# Nanobody mutations against a PemK-like protein

The target is a PemK-like protein from Eubacteriales.

Target sequence: MITEGEIWLVNFPFEENPNQFLPRPVIVLNVDLPQILSTKVTKHDPRATDRYDTPIQYWKEANLKYPSTARVSKTVPLKLSNFIHFIGRANFNDLLKIQEMYTEFFFKHM

Starting nanobody, numbered sequentially: EVQLLESGGGLVQPGGSLRLSCAASGRTSGIKSMGWFRQAPGKGREFVATIRVRRGTTYYGDSVKGRFTISRDNSKNTAYLQMNSLRAEDTAVYYCAAAPLNIISVRYESLYPYWGQGTQVTVSS

The two are predicted to dock like this:
């Protein structure tokens, strides 16, 4: 059903209070049910203070409305019940780069 | 931290077999894939095989399909590489690797942040 590289609107945990959720677009990095590892997507530019912020180069083909950034440091395991509706599919090169940044992030911080 | 320790390398005749082991220790709960890469002298690192930790799904490089089998002992956090019908071109340092992802693209070495120190396999008569 849900596969790696898909972009979805999801109920995403709030940064300051992870018991609260807000609708946010995510890119699915890895499906290992019941966990769906997903990275927050934002229309803000990559931040100078977070080296893991990764631009989505082919955002238009992914059906995003704006140039967008994958916030790799905001990668969380979600459940199927968090997923609201499908947006699009990331270009393979974007997905691979985001996955590479995630594995580096995981190695250094987790 | 995750540490990977390879064993089982050695000298073997063409047509022979070897079994490599890779024991994972430390914070292994986040590891979703374990695999093997190899590097022959003067060459780049080549994908050999990978196994998904939970589901046991396996993927193989084209040069080893049908000859090598990757498996895992769930109770020991240990991956094994059974290498049969060995050829001179299989001579290489074999590296165990582990990743926090279990996707089909795990054949790319850039997706593996954890590496062992390697074990030498030499196929010679």
């Amino acid at each position: 059903m849900i596969t790696e590289g898909e972009i979805w609107l999801v109920n995403f945990p709030f940064e300051e209070n992870p018991n609260q959720f807000l609708p946010r677009p995510v890119i699915v990095l890895n499906v290992d049910l019941p966990q769906i590892l997903s990275t927050k997507v934002t229309k803000h530019d990559p931040r100078a203070t977070d080296r893991y912020d990764t631009p989505i180069q082919y955002w238009k083909e992914a059906n995003l409305k704006y140039p967008s950034t994958a916030r790799v440091s905001k990668t969380v395991p979600l459940k199927l019940s968090n997923f609201i509706h499908f947006i699009g599919r990331a270009n393979f090169n974007d997905l691979l780069k985001i996955q590479e940044m995630y594995t580096e992030f995981f190695f250094k911080h987790m | 931290e995750v540490q990977l320790l390879e064993s089982g390398g050695g000298l073997v005749q063409p047509g022979g077999s070897l079994r490599l082991s890779c024991a994972a220790s430390g914070r292994t709960s986040g590891i979703k894939s374990m695999g093997w890469f190899r590097q022959a002298p003067g060459k780049g690192r080549e994908f050999v095989a990978t196994i998904r930790v939970r589901r046991g799904t396996t993927y193989y490089g084209d040069s080893v399909k049908g000859r090598f089998t990757i498996s895992r002992d769930n109770s020991k956090n240990t991956a094994y590489l059974q290498m049969n019908s060995l050829r001179a071109e299989d001579t290489a340092v074999y590296y165990c690797a582990a990743a926090p992802l279990n996707i089909i693209s795990v054949r790319y070495e850039s997706l593996y942040p954890y590496w062992g120190q390697g074990t030498q396999v030499t196929v010679s008569s």

All structures and binding outcomes here are computed predictions, not laboratory measurements.

## Step 1: S110R+P113N

What happens when two CDR3 positions take arginine and asparagine?

Result: A predicted loss. Arg110 replaces serine's hydrogen bond to target Glu100 with a salt bridge, and Asn113 adds a hydrogen bond to target Thr103's backbone. These bonds may not offset losing proline's rigidity and the contact between binder Tyr108 and target Phe92.

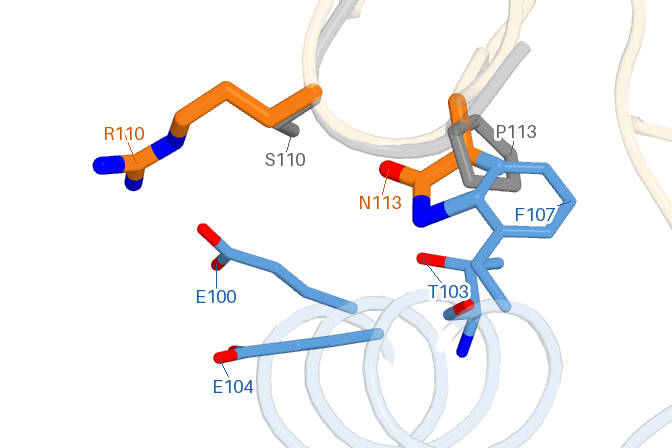
S110R+P113N near target Glu100, Thr103 and Phe107, with old side chains gray, new ones orange and target residues blue. Each close-up shows one of several predicted models, with close polar atoms joined by dashes; the text follows the consensus of the predictions, so the two can differ.

## Step 2: L101N+Y108F

How does CDR3 fare with a polar residue at 101 and no hydroxyl at 108?

Result: It is predicted to bind much worse, with no reliable placement on the target. Leu101 lay against target Asn30, Gln99, Tyr102 and Thr103, and Tyr108 against Phe92 and Leu96. Losing leucine's nonpolar bulk is a plausible cause, though neither mutation is tested alone.

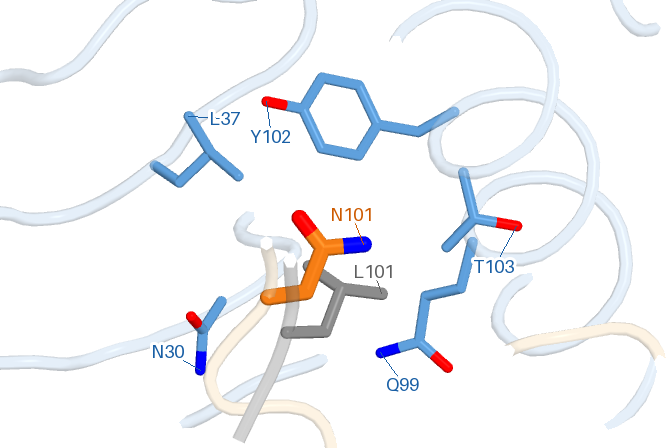
L101N overlaid on the earlier pose, near target Asn30, Gln99 and Tyr102.

## Step 3: N102L+P113T

What do leucine and threonine bring to CDR3?

Result: A large predicted loss, and the binding position becomes uncertain. Leucine cannot make Asn102's side-chain hydrogen bond to target Asn30. Threonine may also loosen the loop where Pro113 met target Thr103 and Phe107.

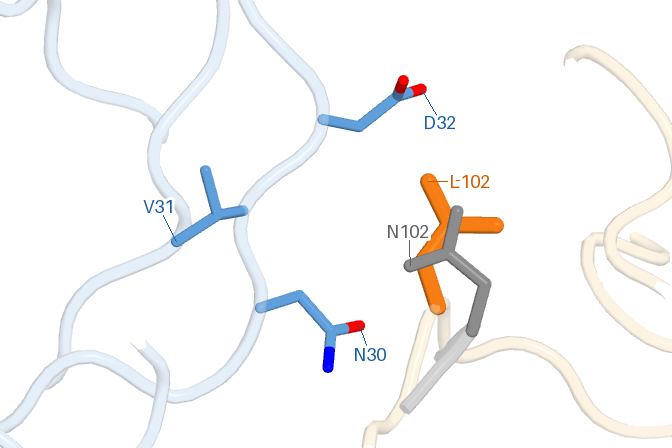
N102L beside target Asn30, Val31 and Asp32.

## Step 4: P100V+Y108R

What follows from putting valine and arginine into CDR3?

Result: A predicted gain, making this the current lead. Val100 keeps target Phe106 but gives up proline's contacts with Tyr102 and Thr103. Arg108 still touches target Leu96 and adds a salt bridge to Glu100. Binder Asn102 gains hydrogen bonds to target Glu4 and Gln99, and binder Ile104 reaches Phe92, suggesting that the loop settles differently.

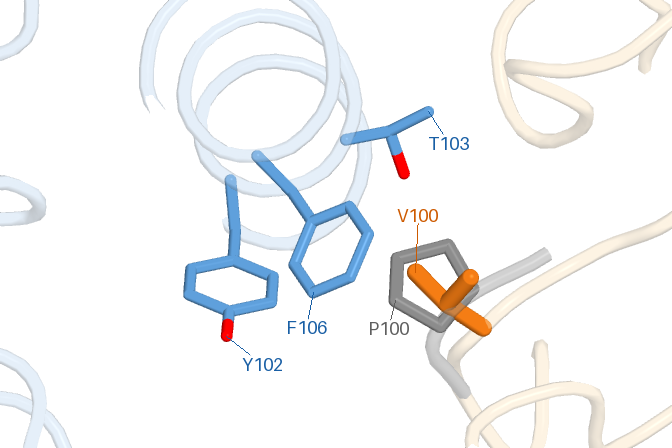
P100V beside target Tyr102, Thr103 and Phe106.

## Step 5: I104Y+L111N

How do tyrosine and asparagine compare with two aliphatic CDR3 residues?

Result: Predicted binding falls sharply, with no dependable pose. Ile104 sat against target Phe92, Leu95, Leu96 and Gln99, and Leu111 against Leu96, Gln99 and Glu100. Tyrosine may crowd this partly hydrophobic helical surface, while asparagine may cover it poorly.

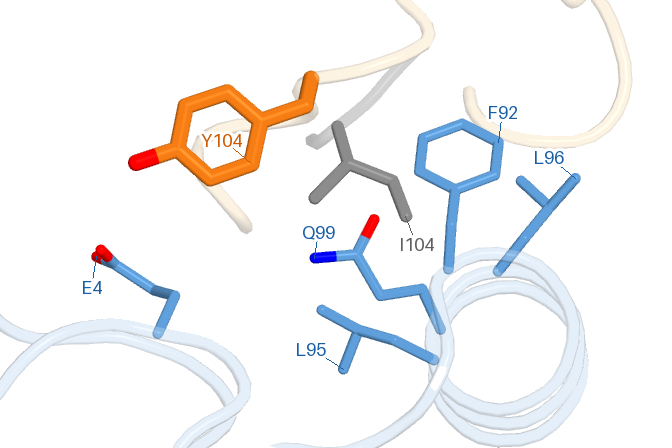
I104Y overlaid on the earlier pose, near target Phe92, Leu95, Leu96 and Gln99.

## Step 6: V100P+I104V

What if proline returns while position 104 shrinks?

Result: The variant is predicted to bind worse. Pro100 regains target Thr103, but Val104 has no stable contact. Binder Asn102 loses its bonds to target Glu4 and Gln99, and Arg108 loses its salt bridge. Proline may be undoing the loop arrangement of step 4.

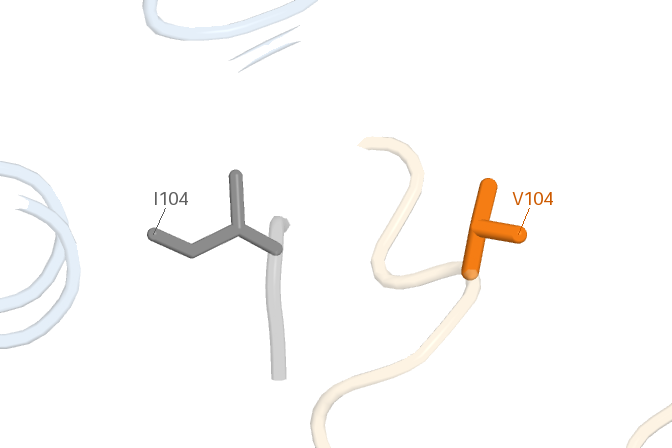
I104V with the old binder overlaid on the new pose, where no target residue is near enough to draw.

## Step 7: G30V+I104V

How does Val104 fare when paired with a valine in CDR1?

Result: This pair is predicted to bind better and becomes the current lead. Val30 reaches target Phe106, which glycine did not, while binder Tyr114 lets go of it. Binder Arg55 gains a salt bridge to target Glu4. Val104 keeps all of isoleucine's contacts, including a backbone hydrogen bond to target Gln99, so its detachment in step 6 probably depended on Pro100.

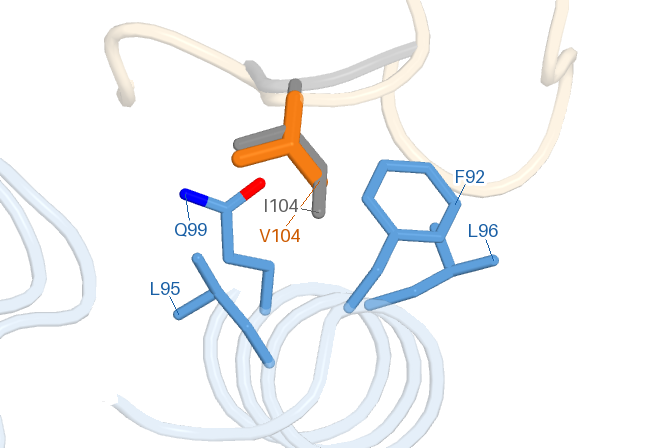
I104V among target Phe92, Leu95, Leu96 and Gln99.

## Step 8: R108V+S110G+L111F

What comes of shrinking two CDR3 side chains and enlarging a third?

Result: The predicted loss is large. Val108 and Gly110 abandon the salt bridge and hydrogen bond to target Glu100, while Phe111 meets the same residues as leucine. Taking away that carboxylate's polar partners is a likely cost.

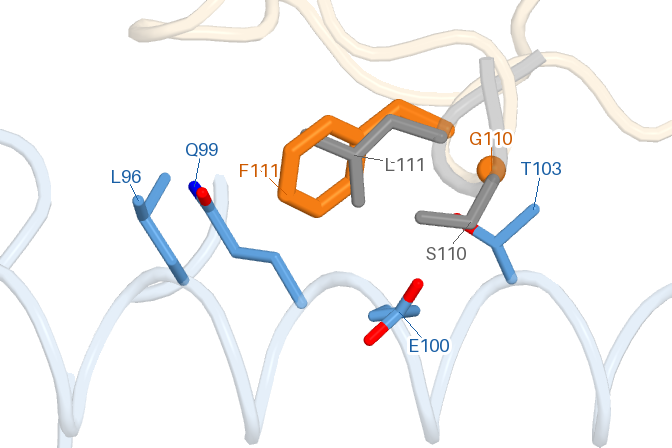
S110G+L111F near target Leu96, Gln99, Glu100 and Thr103.

## Step 9: S33D+R54S+R55D

What does a shift toward negative charge do in CDR1 and CDR2?

Result: It brings a predicted gain, and the variant becomes the current lead. Arg54's contact with target Asp32 and Arg55's salt bridge to target Glu4 disappear, and none of the new residues steadily touches the target. The contacts do not explain this outcome.

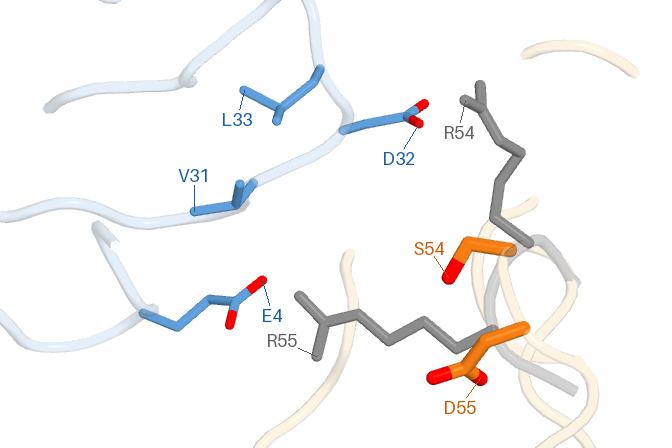
R54S+R55D near target Glu4, Val31, Asp32 and Leu33.

## Step 10: N102D+R108N+Y114G

How does CDR3 respond to a new acid, one less arginine and one less ring?

Result: The design is predicted to bind far worse and has no trustworthy pose. Asn102 hydrogen-bonded to target Glu4, which aspartate would probably repel. The other mutations remove Arg108's salt bridge to target Glu100 and Tyr114's packing against Phe107, so any of them could contribute.

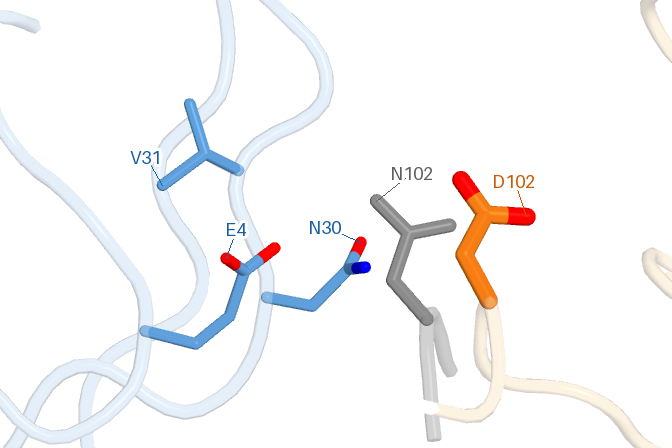
N102D beside target Glu4, Asn30 and Val31.

## Step 11: V104I+P113Y

What happens when isoleucine returns alongside a new CDR3 tyrosine?

Result: A large predicted loss. Both residues keep their predecessors' contacts, but binder Tyr114 leaves target Phe107. Since Ile104 served in earlier leads, suspicion falls more on Tyr113, which may displace its neighbor.

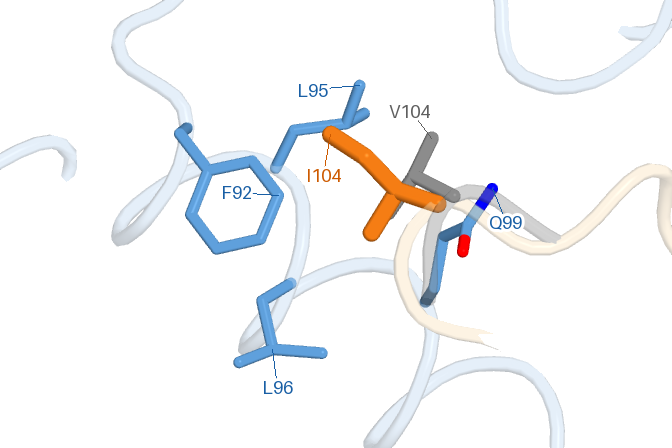
V104I among target Phe92, Leu95, Leu96 and Gln99.

## Step 12: R108K+Y112R

How do lysine and arginine perform at these CDR3 positions?

Result: Predicted binding drops steeply, leaving the placement in doubt. Lysine keeps the charge but may not reproduce Arg108's geometry against target Leu96 and Glu100. Tyr112 had no stable target contact, so any role it plays may lie in supporting the loop.

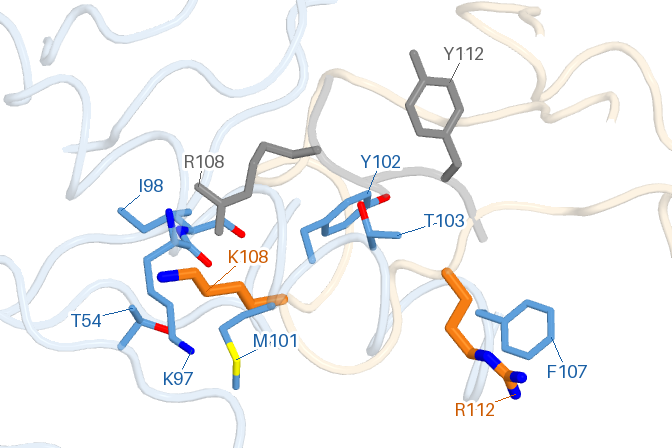
R108K+Y112R overlaid on the earlier pose, with target residues including Lys97, Ile98 and Met101.

## Step 13: Y112W+P113F

What do two larger rings do side by side in CDR3?

Result: They give a large predicted loss. Trp112 makes no lasting contact, and Phe113 meets target Thr103 and Phe107 as proline did. Binder Asn102 gains a hydrogen bond to target Asn30, but binder Ser110 stops packing against Glu100. Tyr114 again leaves target Phe107, suggesting that a ring at 113 disturbs it.

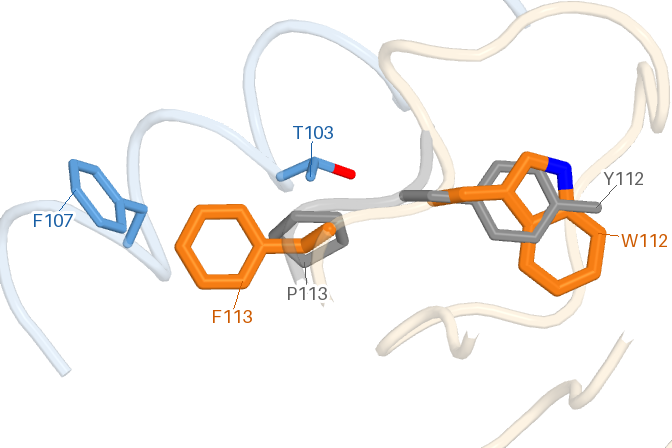
Y112W+P113F near target Thr103 and Phe107.

## Step 14: V30W+L111F

What about aromatic residues in both CDR1 and CDR3?

Result: The pair is predicted to bind much worse. Trp30 touches target Met110 as well as Phe106, but binder Arg27 loses its hydrogen bond to that methionine's backbone. Phe111 gains no partners, and binder Arg108 loses its salt bridge to target Glu100. The added bulk may push neighbors aside.

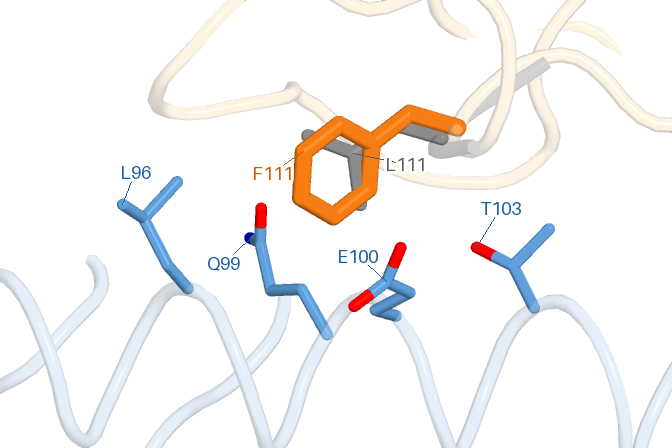
L111F beside target Leu96, Gln99, Glu100 and Thr103.

## Step 15: N102G+Y114G

What changes when two CDR3 side chains are removed?

Result: Another large predicted loss. Of asparagine's interactions, Gly102 retains only the backbone hydrogen bond to target Asn30, and Gly114 just grazes target Phe107. Binder Val104 also leaves target Phe92, Leu95 and Leu96, so a more flexible loop may be slipping.

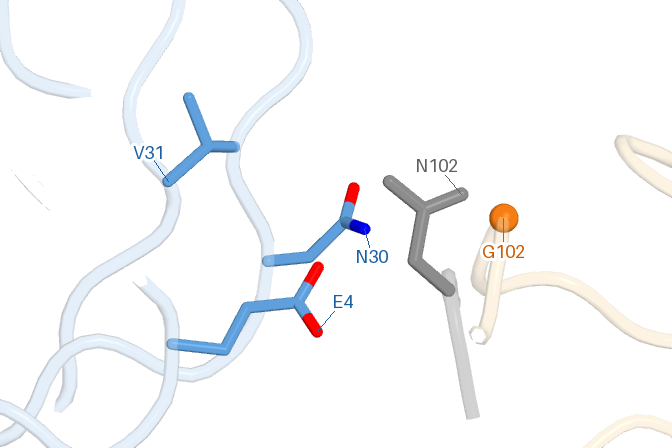
N102G beside target Glu4, Asn30 and Val31.

## Step 16: V104A+Y112G

How does CDR3 fare with alanine and glycine here?

Result: It is predicted to bind far worse, with no convincing pose. Alanine offers less surface than Val104 to target Phe92, Leu95 and Leu96. Glycine may also remove internal support from Tyr112, but the two effects cannot be separated.

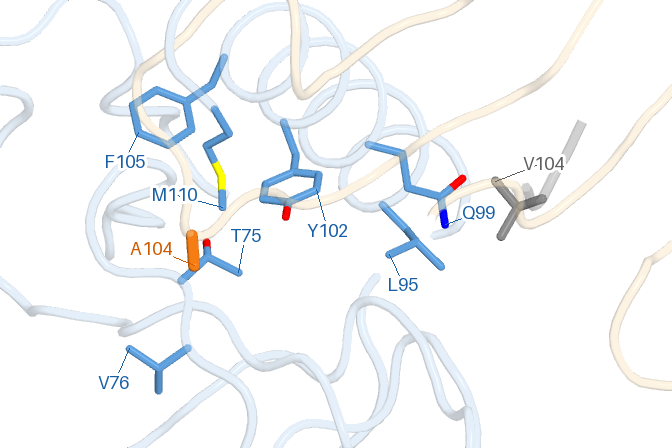
V104A overlaid on the earlier pose, with target residues including Leu95, Gln99 and Tyr102.

## The overall lead

The best design comes from step 9 and carries G30V+S33D+R54S+R55D+P100V+I104V+Y108R. It is predicted to bind far better than the start, with a confidently modelled interface.

Final sequence: EVQLLESGGGLVQPGGSLRLSCAASGRTSVIKDMGWFRQAPGKGREFVATIRVSDGTTYYGDSVKGRFTISRDNSKNTAYLQMNSLRAEDTAVYYCAAAVLNIVSVRRESLYPYWGQGTQVTVSS

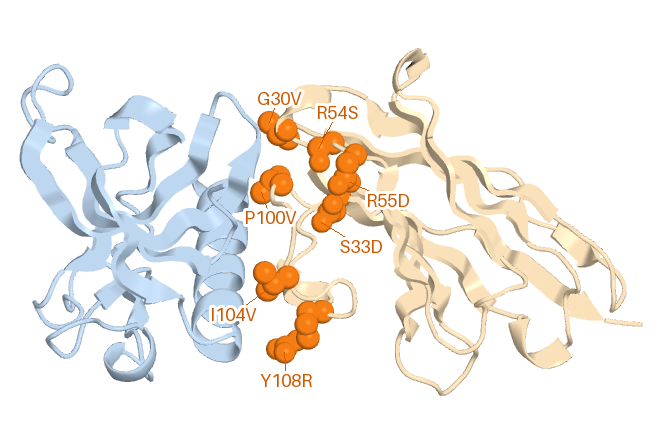
The final complex, with the target pale blue, the binder pale orange and side chains that differ from the start as orange spheres.

## What this target wants

The predictions favor moderately sized aliphatic side chains along the target's helical face. Binder Val104 and Leu111 cover the stretch from target Phe92 to Glu100, Leu101 lies against target Gln99 and Tyr102, and Val30 and Val100 meet target Phe106. Binder Pro113 and Tyr114 together cover target Phe107.

They also favor well-placed polar partners: binder Arg108 and Ser110 for target Glu100, and the neutral amide of Asn102 for target Glu4, with its backbone bonding to Asn30 and Gln99. In CDR1, Lys32 pairs with target Asp32 and Arg27 bonds to target Met110's backbone. The CDR2 arginines appear dispensable.

Because every mutation comes with others, the cautions are inferences. The predictions disfavor large rings at binder positions 30, 104, 111 and 113, cutting CDR3 residues to glycine or alanine, and replacing Leu101, Asn102 or Arg108. They also favor keeping Tyr112, even though it makes no stable contact with the target.